The target is a DUF5085 family protein from Bacillales.

Target sequence: MVIEYETIMHKNVVWHTYEIHYSQFEMALEDFNEKLVKANLTIAGPLFYALYNIPFDERMLIDIFIPVEQSYVPKESDLFFQSYFYMDQMLMTRVRSNFETETEHAYDELFQFAVNHGYKINSPIFHILRGDDEGQWVEIKVKVFVDDSEELGL

Starting nanobody, numbered sequentially along the chain: QVQLQESGGGLVQAGGSLRLSCAASGRTFFIIAMGWYRQAPGKERELVATIKYFGDTNYADSVRGRFTIARDNAKNTVYLQMNSLNPEDTAVYYCNARVLLLDTGELGTYWGQGTQVTVSS

Predicted starting complex, target first:
């Protein structure tokens, strides 16, 4: 089920860019965690990542993000810092099982919803890792807009 | 803290099947990867199967084609379907998970207590 009018909003977000084969995703998370530990950062919100490409060759271009309590990063941290992260007007759906197959179905669901409502997608695909004591899921979000004033026939 | 609890072990005749389950519980976490390891008496613990975030699986050569790993993220549970069991599969089977703690951001490795599988000839 697609939900409209979703937002991503955080203060003090750190991030790092990875270009990886999808089978290396866990290693990218390990590297990111190592950078956070080295920088002595305290997290303040969920880990999320942005996928910038459709991985036809099984390679992903991603940014991994996490909000932190600190309003800075150490100079030598190998992390990028953004004091404010805000994205609104997002479509969202959830993947709760079979991440390997249901994630692609979720992308199709969001894209088809956008087409059916006359929306244009204007962001990478965001994935927010969620969990509680009963299970885990991923929130998948994309920013959209209605392009009725500058319609270029696209 | 995250706790892993295995179940489904027991005694089975050669050629038989068992299904192991491992349920994770605890406060707030996200499982990045899960796997099964086994340890026979007098041997080192060895990998049996793993399943990664995007569903990539890896199997020890000795179990490939006979064992299947699967997970249910909605229940924080991983399964190992073991078919065509032989006496060399006798071991304590341990569940393992690589886990992101959502309240601290720490990545950690957690192990279950193990469940005995005994295959009689």
């Amino acid at each position: 089920m697609v939900i409209e009018y979703e937002t991503i909003m955080h203060k003090n977000v750190v991030w790092h860019t990875y270009e990886i084969h999808y089978s290396q995703f866990e290693m990218a998370l390990e590297d990111f965690n190592e950078k956070l530990v080295k920088a002595n950062l305290t997290i303040a919100g969920p880990l999320f990542y942005a996928l910038y490409n459709i991985p036809f060759d099984e390679r992903m271009l991603i940014d991994i993000f996490i909000p932190v309590e600190q309003s800075y990063v150490p100079k030598e941290s190998d992390l990028f810092f953004q004091s404010y992260f805000y994205m609104d007007q997002m479509l969202m759906t959830r993947v709760r099982s079979n991440f390997e197959t249901e994630t692609e179905h979720a992308y199709d669901e969001l894209f088809q919803f956008a087409v059916n409502h006359g929306y244009k997608i204007n962001s990478p695909i965001f994935h927010i890792l969620r969990g509680d004591d009963e299970g885990q899921w991923v929130e998948i979000k994309v920013k959209v807009f209605v392009d009725d004033s500058e319609e270029l026939g696209l | 803290q995250v706790q892993l609890q295995e179940s489904g072990g027991g005694l089975v005749q050669a050629g038989g099947s068992l299904r192991l389950s491992c349920a994770a519980s605890g406060r707030t976490f996200f499982i990045i990867a899960m796997g099964w390891y086994r340890q026979a008496p007098g041997k080192e613990r060895e990998l049996v199967a793993t399943i990664k975030y995007f569903g990539d699986t890896n199997y020890a050569d000795s179990v490939r084609g006979r064992f299947t790993i699967a997970r249910d993220n909605a229940k924080n549970t991983v399964y190992l379907q073991m078919n065509s069991l032989n006496p060399e599969d006798t071991a304590v089977y341990y569940c393992n998970a690589r886990v992101l703690l959502l309240d601290t951001g720490e990545l950690g490795t957690y192990w279950g207590q193990g469940t005995q599988v005994t295959v009689s000839s």

All structures and binding changes here are computed predictions, and none has been checked by measurement.

## What does Asp56Gln + Leu102Arg do?

This variant is predicted to diminish binding sharply. In the starting nanobody, Asp56 in CDR2 hydrogen-bonds to target Tyr22, while Leu102 in CDR3 rests against target Arg130 and Gly131. An arginine there might be repelled by Arg130, but the variant has no reliable pose in which to check. The parent sequence stays unchanged.

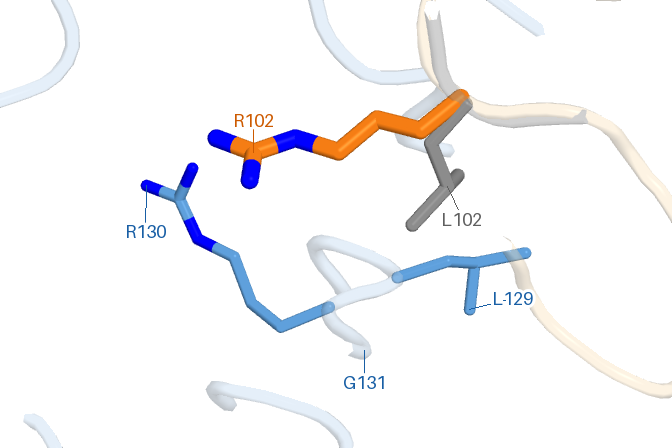
Leu102Arg near target Leu129, Arg130 and Gly131, with the old side chain gray, the new one orange and target residues blue. Here and below, any dashes link polar atoms that lie close in one sampled model; only those that persist from model to model count as bonds in the text.

## How does Phe30Tyr + Asp103Gly fare?

Predicted affinity decreases, so neither mutation is kept. Phe30 in CDR1 lies against target Phe99, Leu129, Arg130, Gln136 and Val138. Tyrosine loses Phe99 and Val138, perhaps because its hydroxyl suits those nonpolar neighbors poorly. CDR3 position 103 only grazes target Ile43 with either residue.

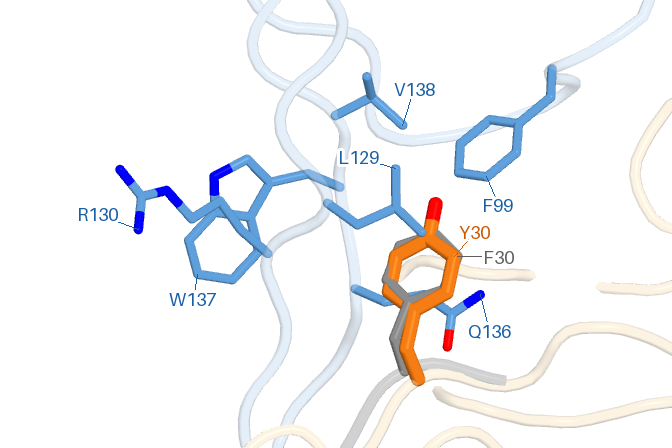
Phe30Tyr among target Phe99, Leu129, Arg130, Gln136 and Val138.

## What about Phe54Leu + Gly105Leu?

The pair brings a predicted gain and becomes the parent sequence. Leu54 in CDR2 keeps the phenylalanine's contacts with target Tyr22, Phe25 and Met60. In CDR3, Gly105 hardly reached the target, whereas leucine settles against Phe32, Asn33, Ile43, Leu47 and Ile66. Covering this mostly hydrophobic patch is a plausible source of the gain, though the binder's Tyr53 also picks up a hydrogen bond to target Tyr49.

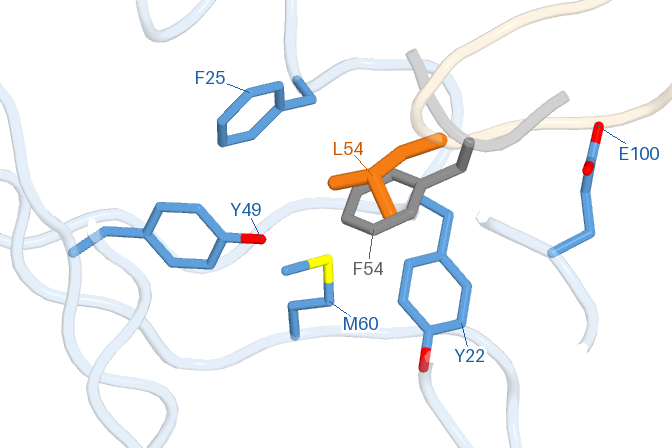
Phe54Leu beside target Tyr22, Phe25, Tyr49 and Met60.

## What happens with Tyr53Arg + Leu54Arg?

Predicted affinity falls steeply, and the variant is dropped. In the parent sequence, Tyr53 nestles among target Phe25, Tyr49, Phe99, Leu129 and Val138, with Leu54 on the neighboring nonpolar surface. No dependable pose emerges, but burying positive charges in such greasy surroundings is likely to be costly.

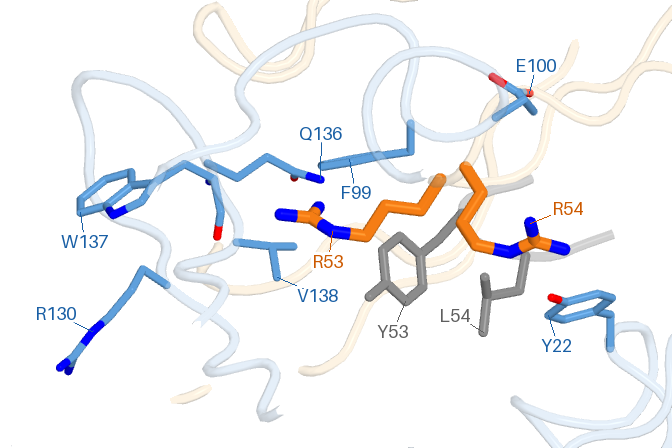
Tyr53Arg + Leu54Arg laid onto the earlier pose, near target Tyr22, Phe99, Glu100 and Val138.

## Where does Leu102His + Leu105Asn lead?

It leads to a large predicted loss, and both leucines stay. His102 gives up the contact with target Arg130 and only brushes Ile43 and Leu129. Asn105 retains just Ile43 from the patch that leucine covered, consistent with a polar amide being a poor match for hydrophobic side chains.

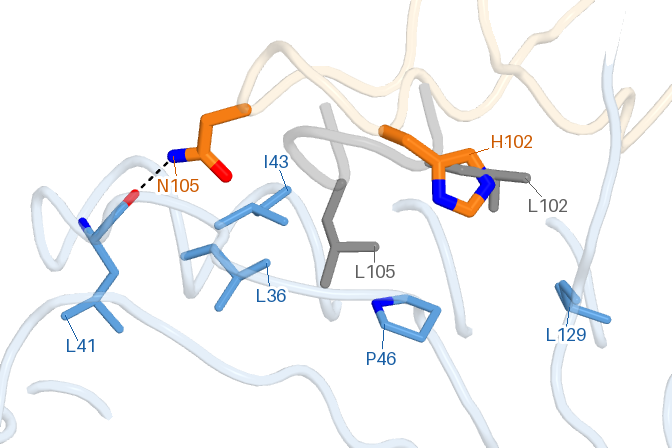
Leu102His + Leu105Asn, with the old binder laid onto the new pose, near target Leu36, Ile43 and Leu129.

## What is the effect of Tyr53Phe + Leu105Gly?

This combination is predicted to diminish binding greatly and is set aside. Phe53 still touches target Phe25, Phe99 and Val138, but has no hydroxyl to bond with Tyr49. Gly105 vacates the patch around target Ile43, and the binder's Arg98 loses a salt bridge to target Glu26. Any of these could contribute.

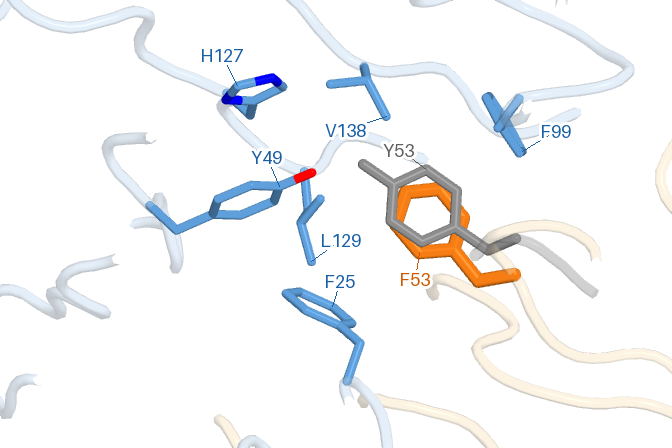
Tyr53Phe among target Phe25, Tyr49, Phe99, Leu129 and Val138.

## How does Ile32Leu + Leu107Val compare?

It is predicted to boost binding, and both mutations join the parent sequence. Leu32 in CDR1 keeps target Glu26 and Leu29 and adds Phe25, so leucine's different branching may fit this helix better. In CDR3, Val107 trades target Leu29 for Glu26 while staying against Glu30. The binder's Asp56 also regains its hydrogen bond to target Tyr22.

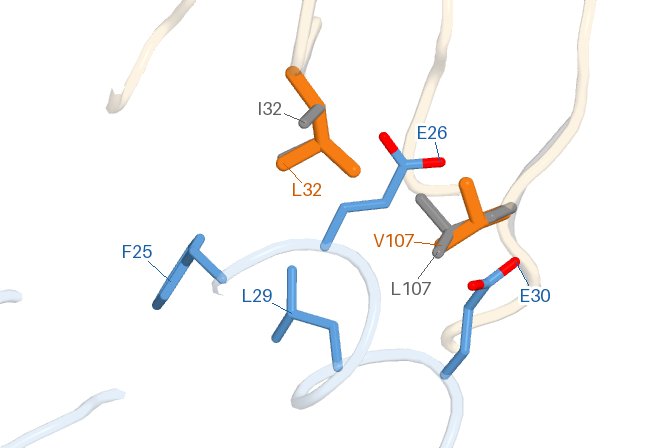
Ile32Leu + Leu107Val against target Phe25, Glu26, Leu29 and Glu30.

## What comes of Thr28Ser + Asn58Glu?

Predicted affinity increases, making this the new parent sequence. CDR1 position 28 only skims target Gly131, and now Asp132, while CDR2 position 58 has no lasting contact before or after. The binder's Asp56 even moves close to the like-charged target Glu58. The contacts do not explain this gain.

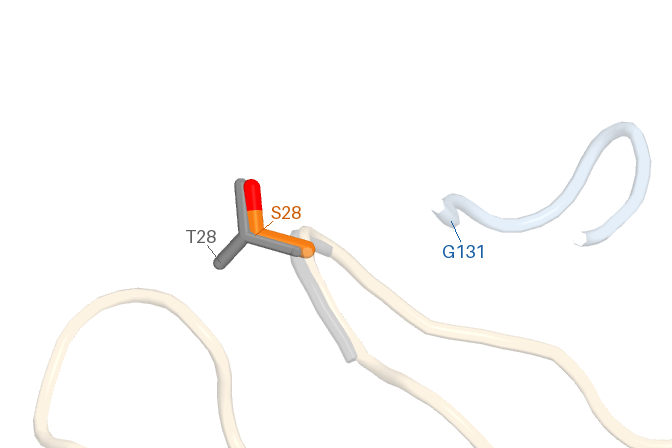
Thr28Ser next to target Gly131.

## And Asp56Tyr + Arg98Lys?

The result is a predicted loss, so the parent sequence stands. Tyr56 removes a negative charge near target Glu58 and Glu100 and lies against His21, Tyr22 and Ser23, which looks helpful. However, Arg98 in CDR3 formed salt bridges with target Glu26 and Glu30, and lysine keeps only the one to Glu30. Arginine's broader charged group may span these acids better. The binder's Thr57 also loses its hydrogen bond to target Glu100.

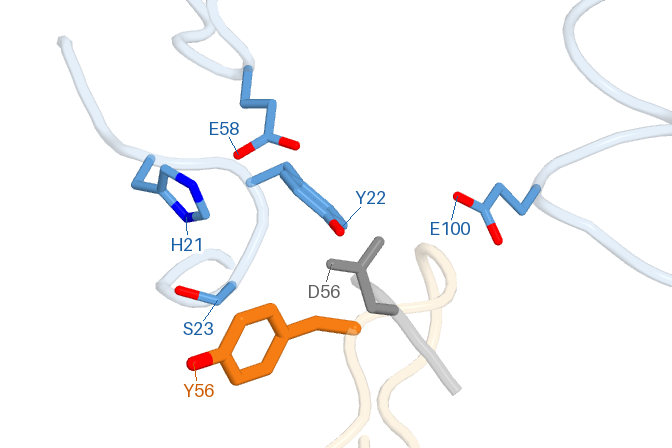
Asp56Tyr near target His21, Tyr22, Ser23, Glu58 and Glu100.

## What does Leu32Ile + Leu105Gly change?

Predicted affinity drops, and the leucines are retained. Both mutations restore starting residues: Ile32 lets go of target Phe25, and Gly105 barely reaches Asn33 and Ile43. This supports the value of the hydrophobic contacts, without showing which leucine matters more.

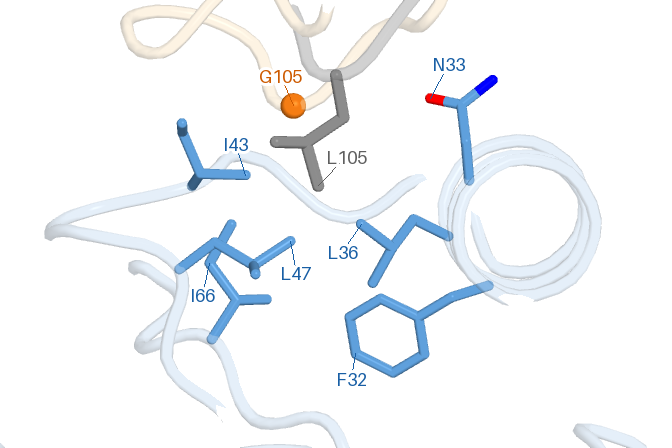
Leu105Gly beside target Phe32, Asn33, Ile43, Leu47 and Ile66.

## How does Leu32Asn + Tyr53Trp turn out?

A large predicted loss rules it out, and no convincing pose is found. Asparagine would put a polar group where leucine meets target Phe25 and Leu29. Tryptophan may be too bulky for the Tyr53 site, and it lacks the hydroxyl suited to bonding with target Tyr49.

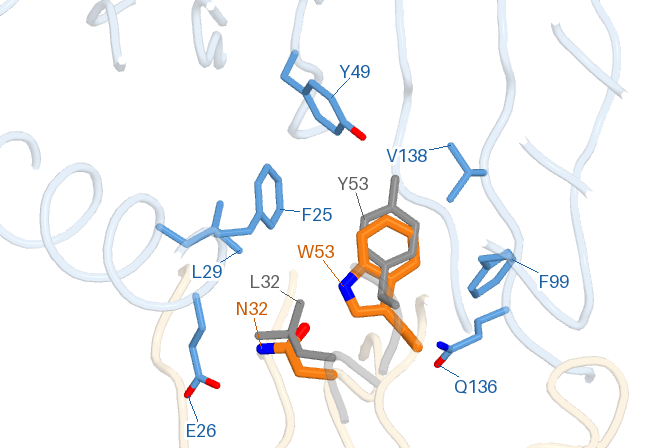
Leu32Asn + Tyr53Trp near target Phe25, Glu26, Leu29, Tyr49 and Phe99.

## What follows from Phe30Ser + Tyr53Met?

Binding is predicted to diminish sharply, so both aromatic residues remain. In the parent sequence, Phe30 and Tyr53 share target Leu129 and Val138. Serine is small and polar, and methionine offers neither a ring nor a hydroxyl. Poorer packing is a reasonable guess, although the variant's pose is too uncertain to confirm it.

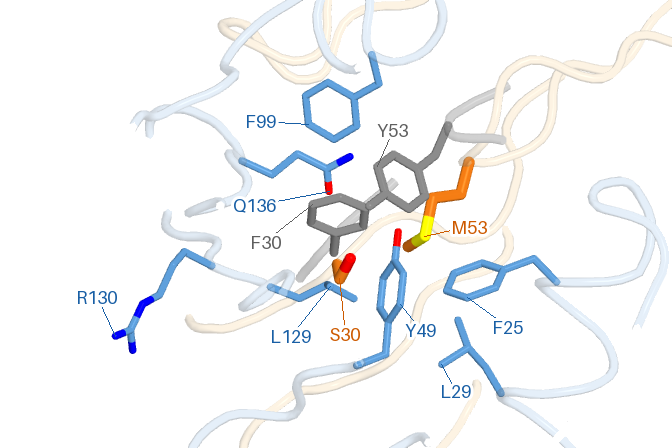
Phe30Ser + Tyr53Met near target Phe25, Tyr49, Phe99, Leu129 and Gln136.

## What about Phe29Arg + Leu54Ser?

Predicted affinity decreases greatly, and the pair is discarded. Arg29 in CDR1 forms a salt bridge with target Asp133, which phenylalanine only grazed, and Ser54 makes a backbone hydrogen bond with target Glu100. But position 54 leaves target Phe25 and Met60, and Tyr53 loses target Phe25 and Tyr49. The new polar contacts apparently cannot replace that packing.

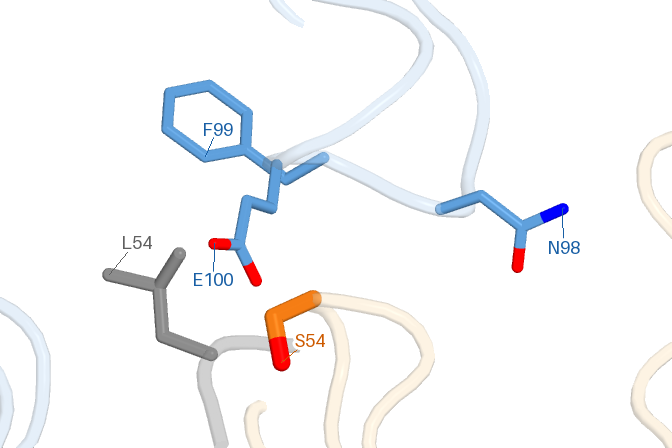
Leu54Ser, with the old binder laid onto the new pose, near target Asn98, Phe99 and Glu100.

## How does Leu102Tyr + Asp103Ala perform?

It gives a large predicted loss and is not carried forward. Tyr102 leaves target Arg130 and Gly131 to lie against Leu129 and hydrogen-bond to its backbone. Position 103 remains peripheral. Leucine may simply fit this strand better, though the local contacts hardly explain so large a drop.

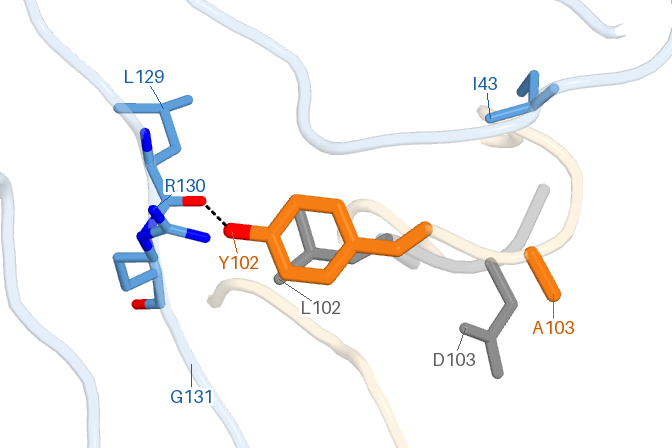
Leu102Tyr + Asp103Ala near target Ile43, Leu129, Arg130 and Gly131.

## What happens with Thr57Arg + Leu100Tyr?

The variant is predicted to diminish binding markedly, leaving the parent sequence in place. Arg57 in CDR2 turns a hydrogen bond with target Glu100 into a salt bridge, and Tyr100 in CDR3 presses against target Leu29 and Leu47, which leucine scarcely reached. Both look favorable. The framework's Arg71 loses its packing against target Gln136, but the contacts offer no clear explanation.

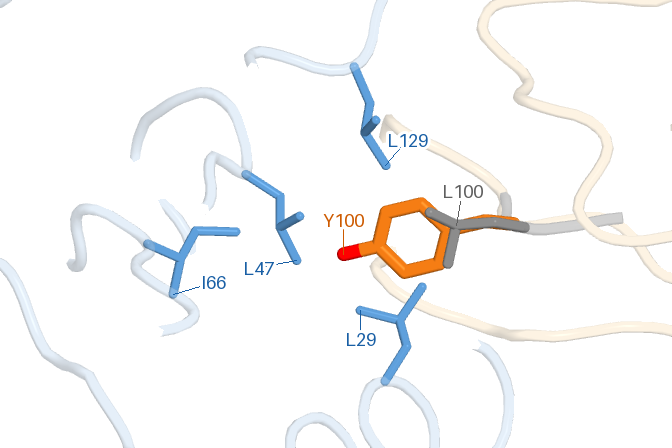
Leu100Tyr near target Leu29, Leu47, Ile66 and Leu129.

## What is the effect of Phe30Trp + Leu105Tyr?

Predicted affinity falls a long way, and neither mutation is adopted. Trp30 adds contacts with target Phe99, Arg130 and Trp137. Tyr105 gains target Pro46 but loses Phe32 and Asn33, and Tyr53 no longer packs against target Tyr49. The larger rings may nudge the binder away from its better fit.

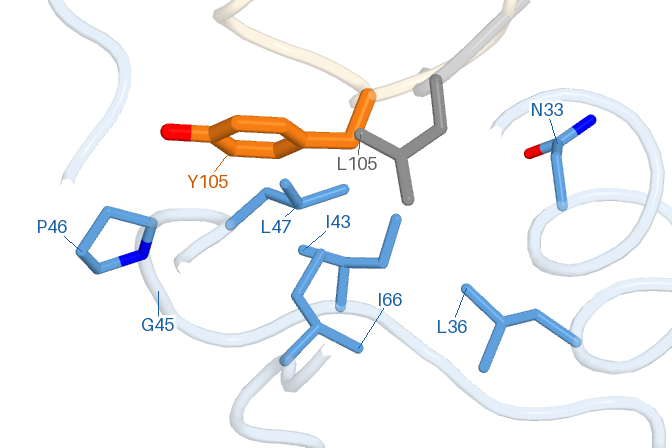
Leu105Tyr among target Asn33, Ile43, Pro46, Leu47 and Ile66.

## What does this target want from a binder?

The best design carries Thr28Ser + Ile32Leu + Phe54Leu + Asn58Glu + Gly105Leu + Leu107Val. Its modelled interface is confident, and its predicted affinity is far higher than the starting nanobody's.

Final sequence: QVQLQESGGGLVQAGGSLRLSCAASGRSFFILAMGWYRQAPGKERELVATIKYLGDTEYADSVRGRFTIARDNAKNTVYLQMNSLNPEDTAVYYCNARVLLLDTLEVGTYWGQGTQVTVSS

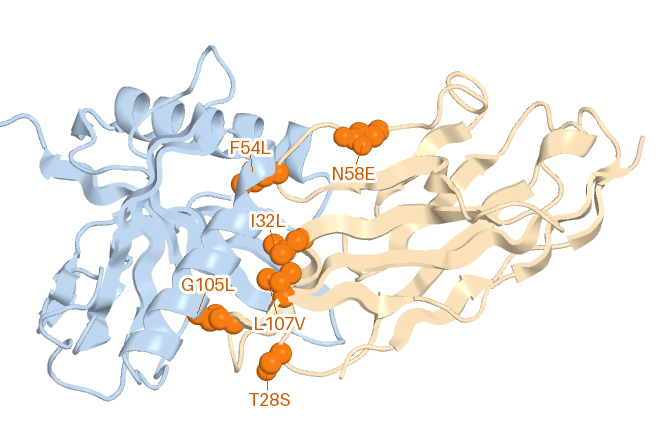
The final complex, with the target pale blue, the binder pale orange and side chains that differ from the start as orange spheres.

Because mutations came in pairs, preferences at single positions are inferences. The predictions favor an aromatic core, with binder Phe30 against target Leu129 and Val138, and Tyr53 between target Phe25 and Phe99, hydrogen-bonded to Tyr49. Around it they favor leucines: Leu32 on target Phe25 and Leu29, Leu54 on Phe25 and Met60, Leu102 on Arg130 and Gly131, and Leu105 in the patch formed by Phe32, Ile43, Leu47 and Ile66.

For polar contacts, the favored design has Arg98 bridging target Glu26 and Glu30, with Val107 alongside, and Thr57 bonding to target Glu100. Framework residues Arg71, Asn73 and Asn76 add hydrogen bonds to target Gln136, Ser97 and Asp132, respectively.

The predictions argue against putting charged or small polar side chains at the hydrophobic positions, enlarging the rings at 30 and 53, or replacing Leu105 with glycine or tyrosine. An extra salt bridge or a broader contact does not by itself bring a predicted gain.